# Designing a nanobody against a DUF3850 domain-containing protein

The surface this nanobody covers is a patch of strands with a helix along one side, where leucines, valines and threonines lie among acidic side chains. It belongs to a DUF3850 domain-containing protein from an unclassified Caudoviricetes virus.

Target sequence, which may be one domain of the protein: MLTLNIKEKYLLPILDGDKTFEIREKRDRNFHVGQYICLKHTASEVVNHKNVIINTMLIIKIKYITNYAQKPDYVVFSFDKVGDVMTELEEIKHD

Starting nanobody: QVQLVESGGGLVQAGGSLRLSCAASGFTLRLFSTYWYRQAPGKEREWVAAIESLGGSTRYADSVKGRFTISRDNAKNTVYLQMNSLKPEDTAVYYCNVKALRFGKPPEDYWGQGTQVTVSA

Modelled complex:
Amino acid sequence: MLTLNIKEKYLLPILDGDKTFEIREKRDRNFHVGQYICLKHTASEVVNHKNVIINTMLIIKIKYITNYAQKPDYVVFSFDKVGDVMTELEEIKHD
Amino acid sequence: QVQLVESGGGLVQAGGSLRLSCAASGFTLRLFSTYWYRQAPGKEREWVAAIESLGGSTRYADSVKGRFTISRDNAKNTVYLQMNSLKPEDTAVYYCNVKALRFGKPPEDYWGQGTQVTVSA
Repeated sequence: MLTLNIKEKYLLPILDGDKTFEIREKRDRNFHVGQYICLKHTASEVVNHKNVIINTMLIIKIKYITNYAQKPDYVVFSFDKVGDVMTELEEIKHD
Repeated sequence: QVQLVESGGGLVQAGGSLRLSCAASGFTLRLFSTYWYRQAPGKEREWVAAIESLGGSTRYADSVKGRFTISRDNAKNTVYLQMNSLKPEDTAVYYCNVKALRFGKPPEDYWGQGTQVTVSA
């Protein structure tokens, strides 16, 4: 499953239901209808006096995709949210 | 240390209102989904409401929909449960809960100590 990093300010409207699309540079990826993608926002935080990585993850499923009127190599796709947003704690390794 | 502390419970007449608070320390509450549960004497703990991490999408049990509102104040690191049109059936200990996945480990649950809500007829 492809993971795409997303900044909080772009993830918030998706969580609120106002935004149901993403604009991405395709690069060497293959975006297609029906594809499941993990949108991941990552932050550092102190929990129980330890530095940890906090991953906020949302699974989406692509519904429609177009490159109409976009810069070269950019696509716009719409999606459905799949399940609830999840929060994962990841310990930071020092080595 | 991670702590959740509920407050705002008490005795109230049927039809009245209360606002419960869940104050968090030792972590940033906004980064986690937060849940309210309740447990009446002799009954299983039941889910009441949820507020989603980061955003603020809310969900409610059918028994409280339209009467209760969950909200979050990120500046105070606190989640609230506004309870309106209270009924004797709402009498319970109310608990705040945060759930987190752990990379390569079992999930964690964090619970508060609870606050008593008593609704008199």

Numbering runs sequentially along each chain and follows no antibody scheme. All structures and changes in binding are computed predictions, not measurements.

At the start, the binder's CDR1 loop lies against the target's Glu45, Ile54, Thr87 and Leu89. CDR2 reaches toward the helix, and CDR3 pairs with the backbone of the strand carrying Thr87 and Leu89. Each mutant is compared with the reference, the best design up to that point.

## 1. Position 53

With proline in place of Ser53, the binder is predicted to roughly match the reference. The CDR2 serine only grazes the target, whereas the proline ring rests on the target's Thr56 and Val85. Meanwhile the binder's Phe103 loses its contact with target Glu88 and its backbone hydrogen bond to target Leu89. Gain and loss may cancel, and the reference stands.

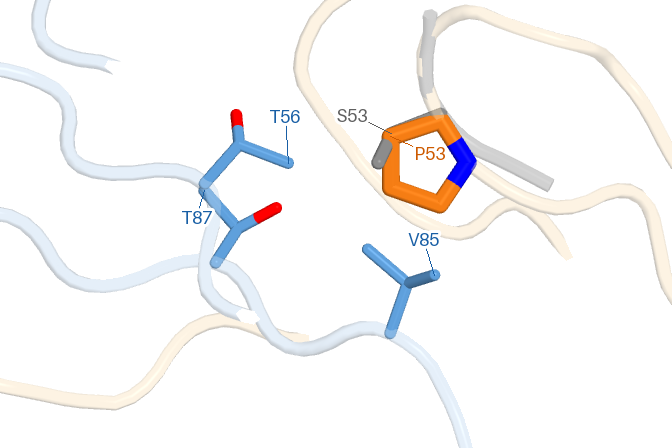
Proline in place of Ser53 near target Thr56, Val85 and Thr87, with the old side chain gray, the new one orange and target residues blue. These views use one predicted model apiece and draw its polar contacts as dashes; only those that persist from model to model count as bonds in the text.

## 2. Positions 31, 32 and 55

The mutations are glutamate in place of Leu31, asparagine in place of Phe32 and alanine in place of Gly55. The predicted hold on the target is far looser, with no reliable placement of the binder. Leu31 and Phe32 normally cover the target's Glu45, Ile54, Thr87 and Leu89. Polar replacements plausibly suit this partly oily patch poorly, especially a negative charge near Glu45, but no single mutation can be blamed. None is kept.

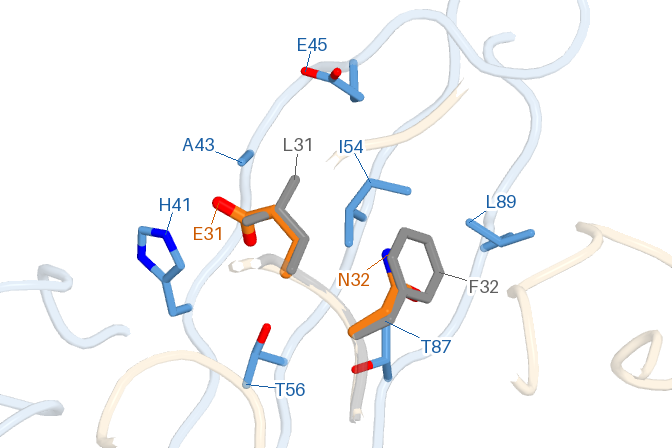
Glutamate in place of Leu31 and asparagine in place of Phe32, laid onto the earlier pose beside target Glu45, Ile54, Thr87 and Leu89.

## 3. Position 57

A mutant with leucine in place of Ser57 is expected to bind about as strongly as the reference. Like the serine, the leucine only brushes the target's Leu15, and it barely reaches Asp16. This CDR2 position seems too peripheral for extra hydrocarbon to help, and serine stays.

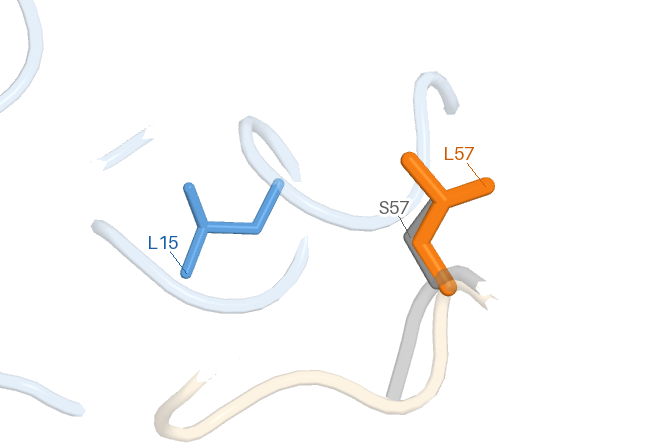
Leucine in place of Ser57 near target Leu15.

## 4. Position 32

Against the target, tyrosine in place of Phe32 makes for a better binder in the prediction. Both CDR1 rings lie on the target's Thr87 and Leu89, so the mutation preserves the aromatic surface and adds a hydroxyl. No new hydrogen bond appears here, and the binder's Val2, Leu31 and Phe103 each lose some packing, so the contacts leave the gain unexplained. This mutant becomes the reference.

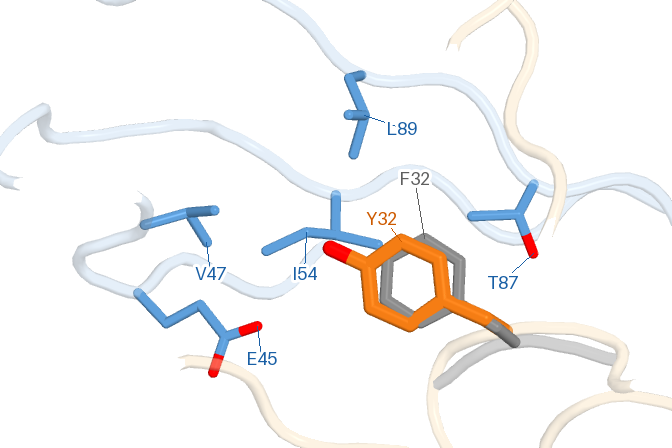
Tyrosine in place of Phe32 among target Glu45, Val47, Ile54, Thr87 and Leu89.

## 5. Position 52

Given methionine in place of Glu52, the binder is predicted to bind much less readily. The CDR2 glutamate sits near the like charge of the target's Asp84, but it also rests on Val85 and hydrogen bonds to its backbone. Methionine removes the repulsion, yet yields no dependable pose. Its long, flexible chain may fit poorly here, and it is not kept.

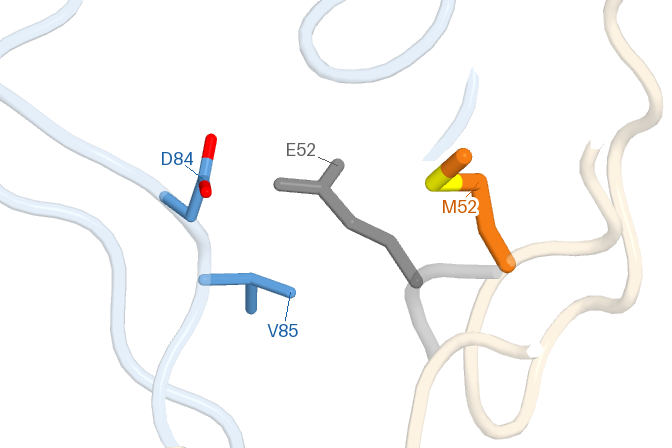
Methionine in place of Glu52 beside target Asp84 and Val85.

## 6. Position 28

With leucine in place of Thr28, the binder falls far short of the reference in the prediction and cannot be placed with confidence. The CDR1 threonine hydrogen bonds to the target's Glu45 through both backbone and side chain. Leucine has no hydroxyl to offer the carboxylate, which likely costs the loop an anchor. Threonine stays.

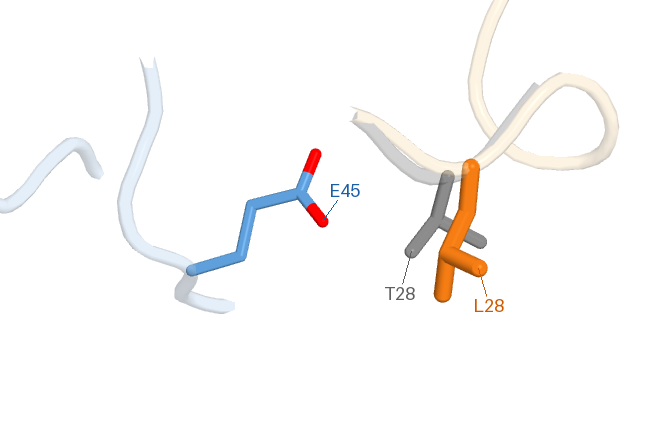
Leucine in place of Thr28, laid onto the earlier pose beside target Glu45.

## 7. Positions 30, 33 and 59

The mutations are histidine in place of Arg30, tyrosine in place of Ser33 and asparagine in place of Arg59. The modelled hold is looser. The binder's salt bridge from position 30 to target Glu8 becomes a hydrogen bond, and the one from position 59 to target Asp84 disappears. Tyr33 gains a hydrogen bond to the target's Val85 backbone as Glu52 loses its own. The lost charge pairs may outweigh the new contacts, and the set is discarded.

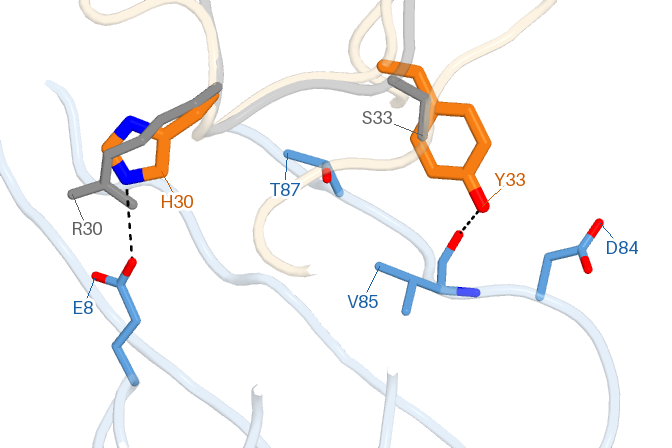
Tyrosine in place of Ser33 and histidine in place of Arg30, with target Glu8, Asp84, Val85 and Thr87.

## 8. Position 100

A mutant with phenylalanine in place of Ala100 is expected to bind more strongly than the reference. The CDR3 alanine reaches only the target's Leu89, while the ring spans Leu89 and Val47, probably shielding more nonpolar surface from water. The binder's Tyr32 now hydrogen bonds to target Glu45 and packs against Ile54, and Ser53 bonds to target Thr87, although Leu31 and Glu52 each lose a hydrogen bond. This mutant becomes the reference.

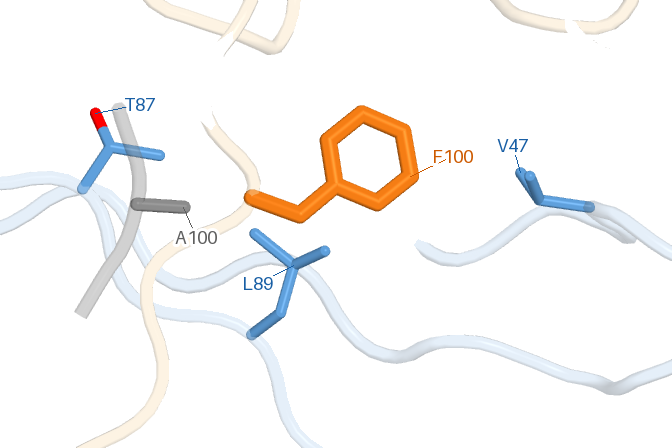
Phenylalanine in place of Ala100 beside target Val47, Thr87 and Leu89.

## 9. Positions 27, 54 and 55

Together, serine in place of Phe27, tyrosine in place of Leu54 and lysine in place of Gly55 make for a far worse predicted binder, with no trustworthy pose. Of the original residues, only Leu54 is well engaged, against the target's Glu8, His41 and Thr56. Two larger side chains may crowd CDR2 against the helix, though the effects cannot be separated. The reference stands.

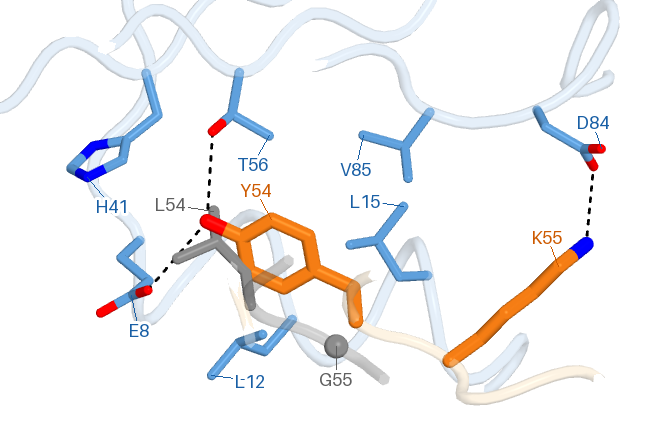
Tyrosine in place of Leu54 and lysine in place of Gly55, with target Glu8, Leu12, Leu15, His41 and Thr56.

## 10. Positions 32, 54 and 100

Given phenylalanine in place of Tyr32, isoleucine in place of Leu54 and leucine in place of Phe100, the binder is predicted to bind much less readily, and its position is uncertain. The mutations look conservative, but they remove the hydroxyl that reaches target Glu45, move a branch point beside target Thr56, and take away the ring over target Val47. Shape may therefore matter as well as hydrophobicity. None is kept.

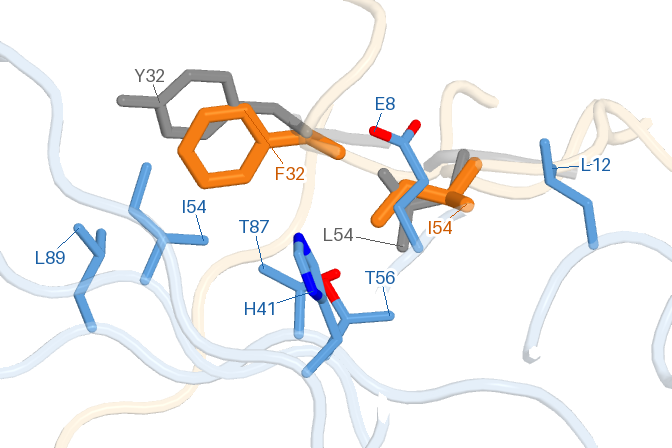
Isoleucine in place of Leu54 and phenylalanine in place of Tyr32, with target Glu8, His41, Ile54, Thr56, Thr87 and Leu89.

## 11. Position 55

With leucine in place of Gly55, the binder greatly underperforms the reference in the prediction. Glycine hardly meets the helix, whereas leucine presses on the target's Leu15 and Asp16, and the binder's Arg102 loses its contact with target Leu89. Added contact need not help: a bulky, oily group beside a carboxylate may cost more than it returns. The mutation is dropped.

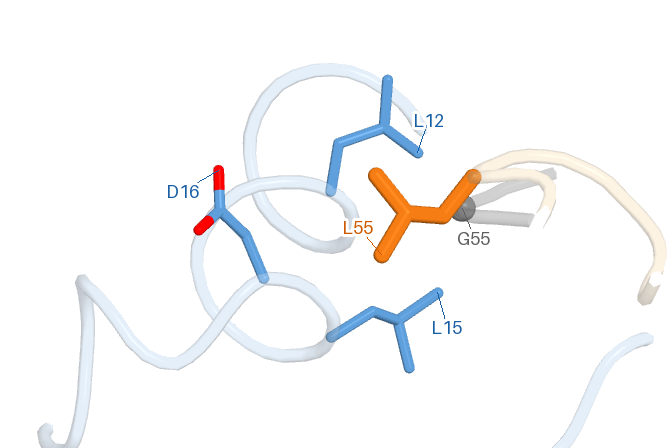
Leucine in place of Gly55 beside target Leu12, Leu15 and Asp16.

## 12. Position 28

The mutation is proline in place of Thr28. The computed hold is far looser, and no clear pose emerges. Proline has neither a hydroxyl nor a backbone NH to donate to the target's Glu45. As with leucine, losing this polar attachment is the likely cause, and threonine stays.

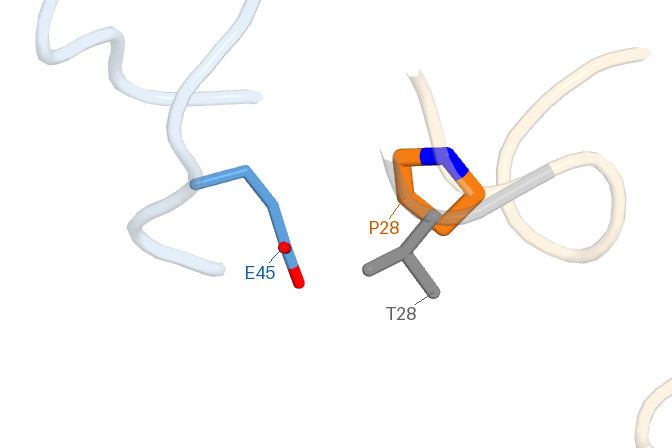
Proline in place of Thr28 beside target Glu45.

## 13. Position 32

A mutant with methionine in place of Tyr32 is expected to bind far more weakly than the reference, and it cannot be positioned reliably. Tyrosine lays a rigid ring against the target's Ile54 and Leu89 while bonding to Glu45. Methionine offers neither ring nor hydroxyl, which probably explains the loss. Tyrosine stays.

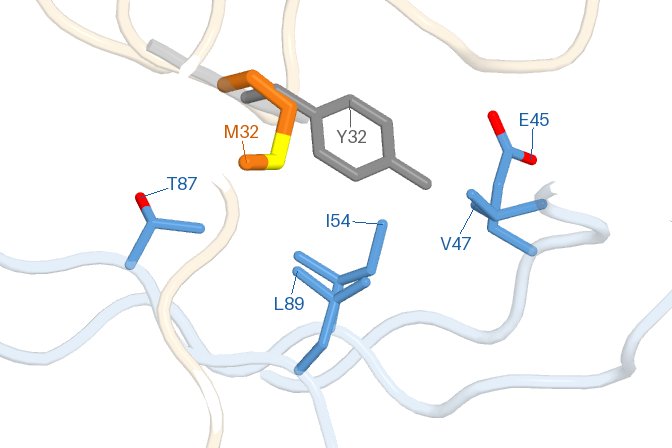
Methionine in place of Tyr32 among target Glu45, Val47, Ile54, Thr87 and Leu89.

## 14. Positions 27, 32 and 54

Asparagine in place of Phe27, arginine in place of Tyr32 and histidine in place of Leu54 make for a much worse binder in the prediction. The pose shifts: Arg32 hydrogen bonds to the target's Thr56 and Thr87, His54 moves to target Leu15, Lys81, Gly83 and Asp84, and Asn27 remains marginal. The binder's Thr28 loses its bonds to target Glu45. The new contacts apparently cannot replace the old ones, and the reference stands.

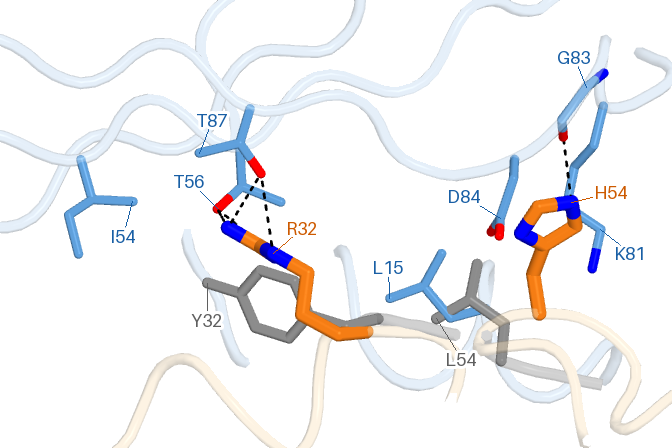
Histidine in place of Leu54 and arginine in place of Tyr32, with the old binder laid onto the new pose near target Leu15, Thr56, Lys81, Asp84 and Thr87.

## 15. Position 100

Given arginine in place of Phe100, the binder is predicted to bind less readily. It adopts a different pose, in which arginine hydrogen bonds to the backbone and side chain of the target's Thr87. The ring's packing on target Val47 and Leu89 is gone, suggesting that this site prefers a broad nonpolar group. Phenylalanine stays.

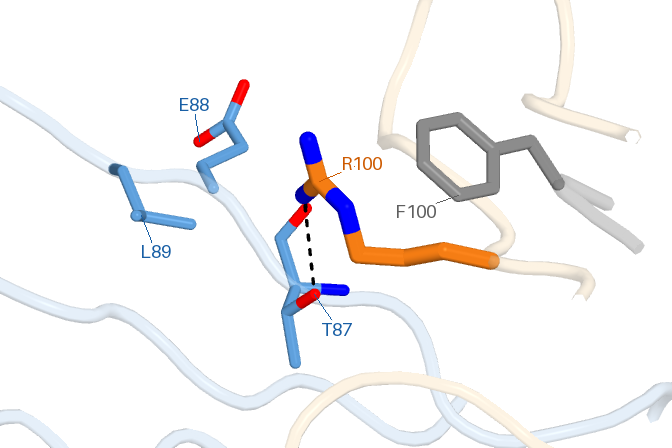
Arginine in place of Phe100, with the old binder laid onto the new pose near target Thr87, Glu88 and Leu89.

## 16. Positions 33, 55 and 102

With lysine in place of Ser33, arginine in place of Gly55 and glycine in place of Arg102, the binder underperforms the reference in the prediction. Arg55 rests on the target's Leu15 and forms a salt bridge with Asp16, but Lys33 finds no lasting partner. Removing Arg102 sacrifices packing on target Leu89 and a salt bridge to Glu91. The exchange appears unfavorable overall, and the set is discarded.

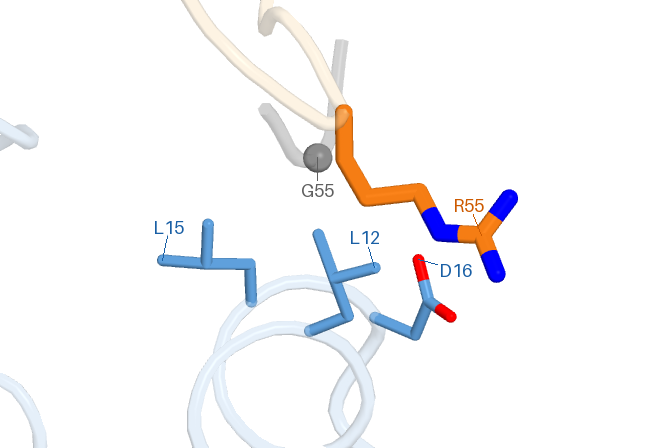
Arginine in place of Gly55 beside target Leu12, Leu15 and Asp16.

## 17. Positions 52, 53 and 55

The mutations are leucine in place of Glu52, proline in place of Ser53 and alanine in place of Gly55. The predicted hold is tighter. Glu52 by now scarcely reaches the target, whereas Leu52 lies against target Asp84 and Val85 without a like charge. Ala55 meets target Leu15, as the binder's Leu54 now does. Pro53 gives up a hydrogen bond to target Thr87, but Leu31 and Tyr32 regain contacts there.

Proline alone was neutral earlier and methionine at 52 was predicted to be very costly, so the gain may depend on shape and on the combination. No one mutation can take the credit. All three enter the reference.

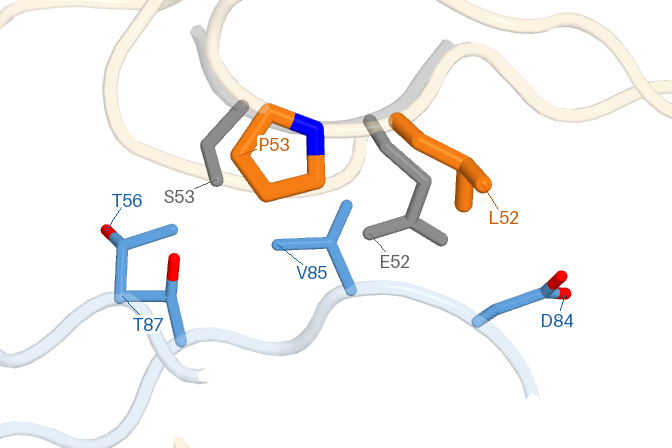
Proline in place of Ser53 and leucine in place of Glu52, with target Thr56, Asp84, Val85 and Thr87.

## 18. Position 27

A mutant with tryptophan in place of Phe27 is expected to bind more weakly than the reference. Neither ring does more than skim the target. Despite some gains at target Val85 and Thr87, the binder loses the contacts of Tyr32 with target Ile54, Phe100 with target Val47, and Lys105 with target Glu91. The larger ring may disturb the seating of the loops, and phenylalanine stays.

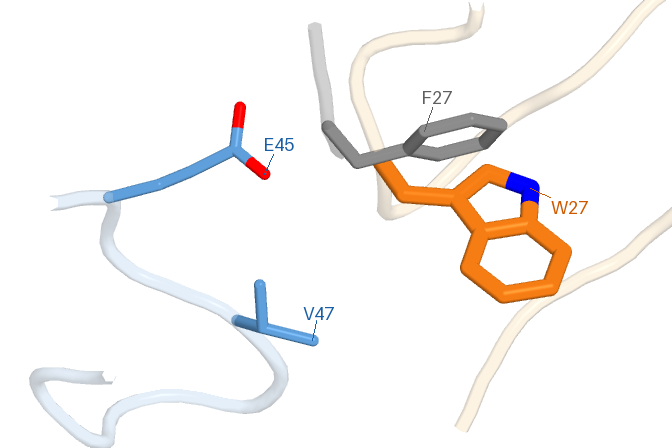
Tryptophan in place of Phe27 near target Glu45 and Val47.

## What the target asks of a binder

The best design is mutant 17, which differs from the start by Tyr32, Leu52, Pro53, Ala55 and Phe100. It is predicted to bind far better than the starting nanobody, with a confidently modelled interface.

Final sequence: QVQLVESGGGLVQAGGSLRLSCAASGFTLRLYSTYWYRQAPGKEREWVAAILPLAGSTRYADSVKGRFTISRDNAKNTVYLQMNSLKPEDTAVYYCNVKFLRFGKPPEDYWGQGTQVTVSA

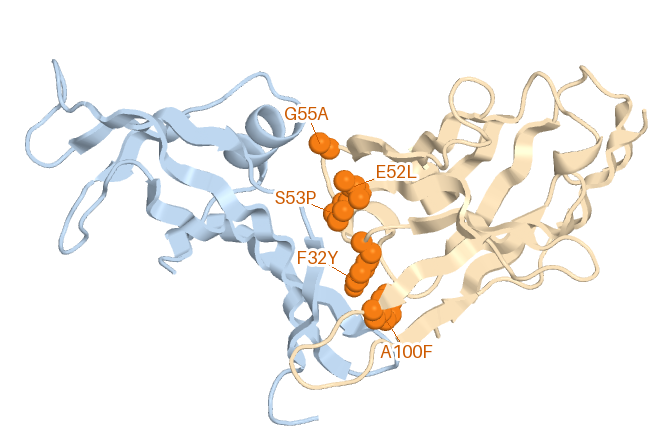
The final complex, with the target pale blue, the binder pale orange and side chains that differ from the start as orange spheres.

The predictions favor aromatic rings at binder positions 32 and 100, covering the target's Val47, Ile54 and Leu89, with Leu31 alongside. The target's Glu45 is best served by hydrogen bond donors, supplied by the binder's Thr28 and Tyr32. In CDR2, the favored arrangement is compact and nonpolar: Leu52, Pro53, Leu54 and Ala55 face the target's Leu15, Thr56 and Val85.

Around this core, the binder's Arg30, Arg59 and Lys105 pair with the target's Glu8, Asp84 and Glu91, while Leu101 and Arg102 hold CDR3 against target Leu89. These positive residues appear worth keeping, although none is tested alone.

The predictions disfavor leucine or proline at binder position 28, methionine at 32 or 52, arginine at 100, tryptophan at 27 and bulk at 55. They favor an added contact mainly when it leaves the aromatic core and its polar anchors in place.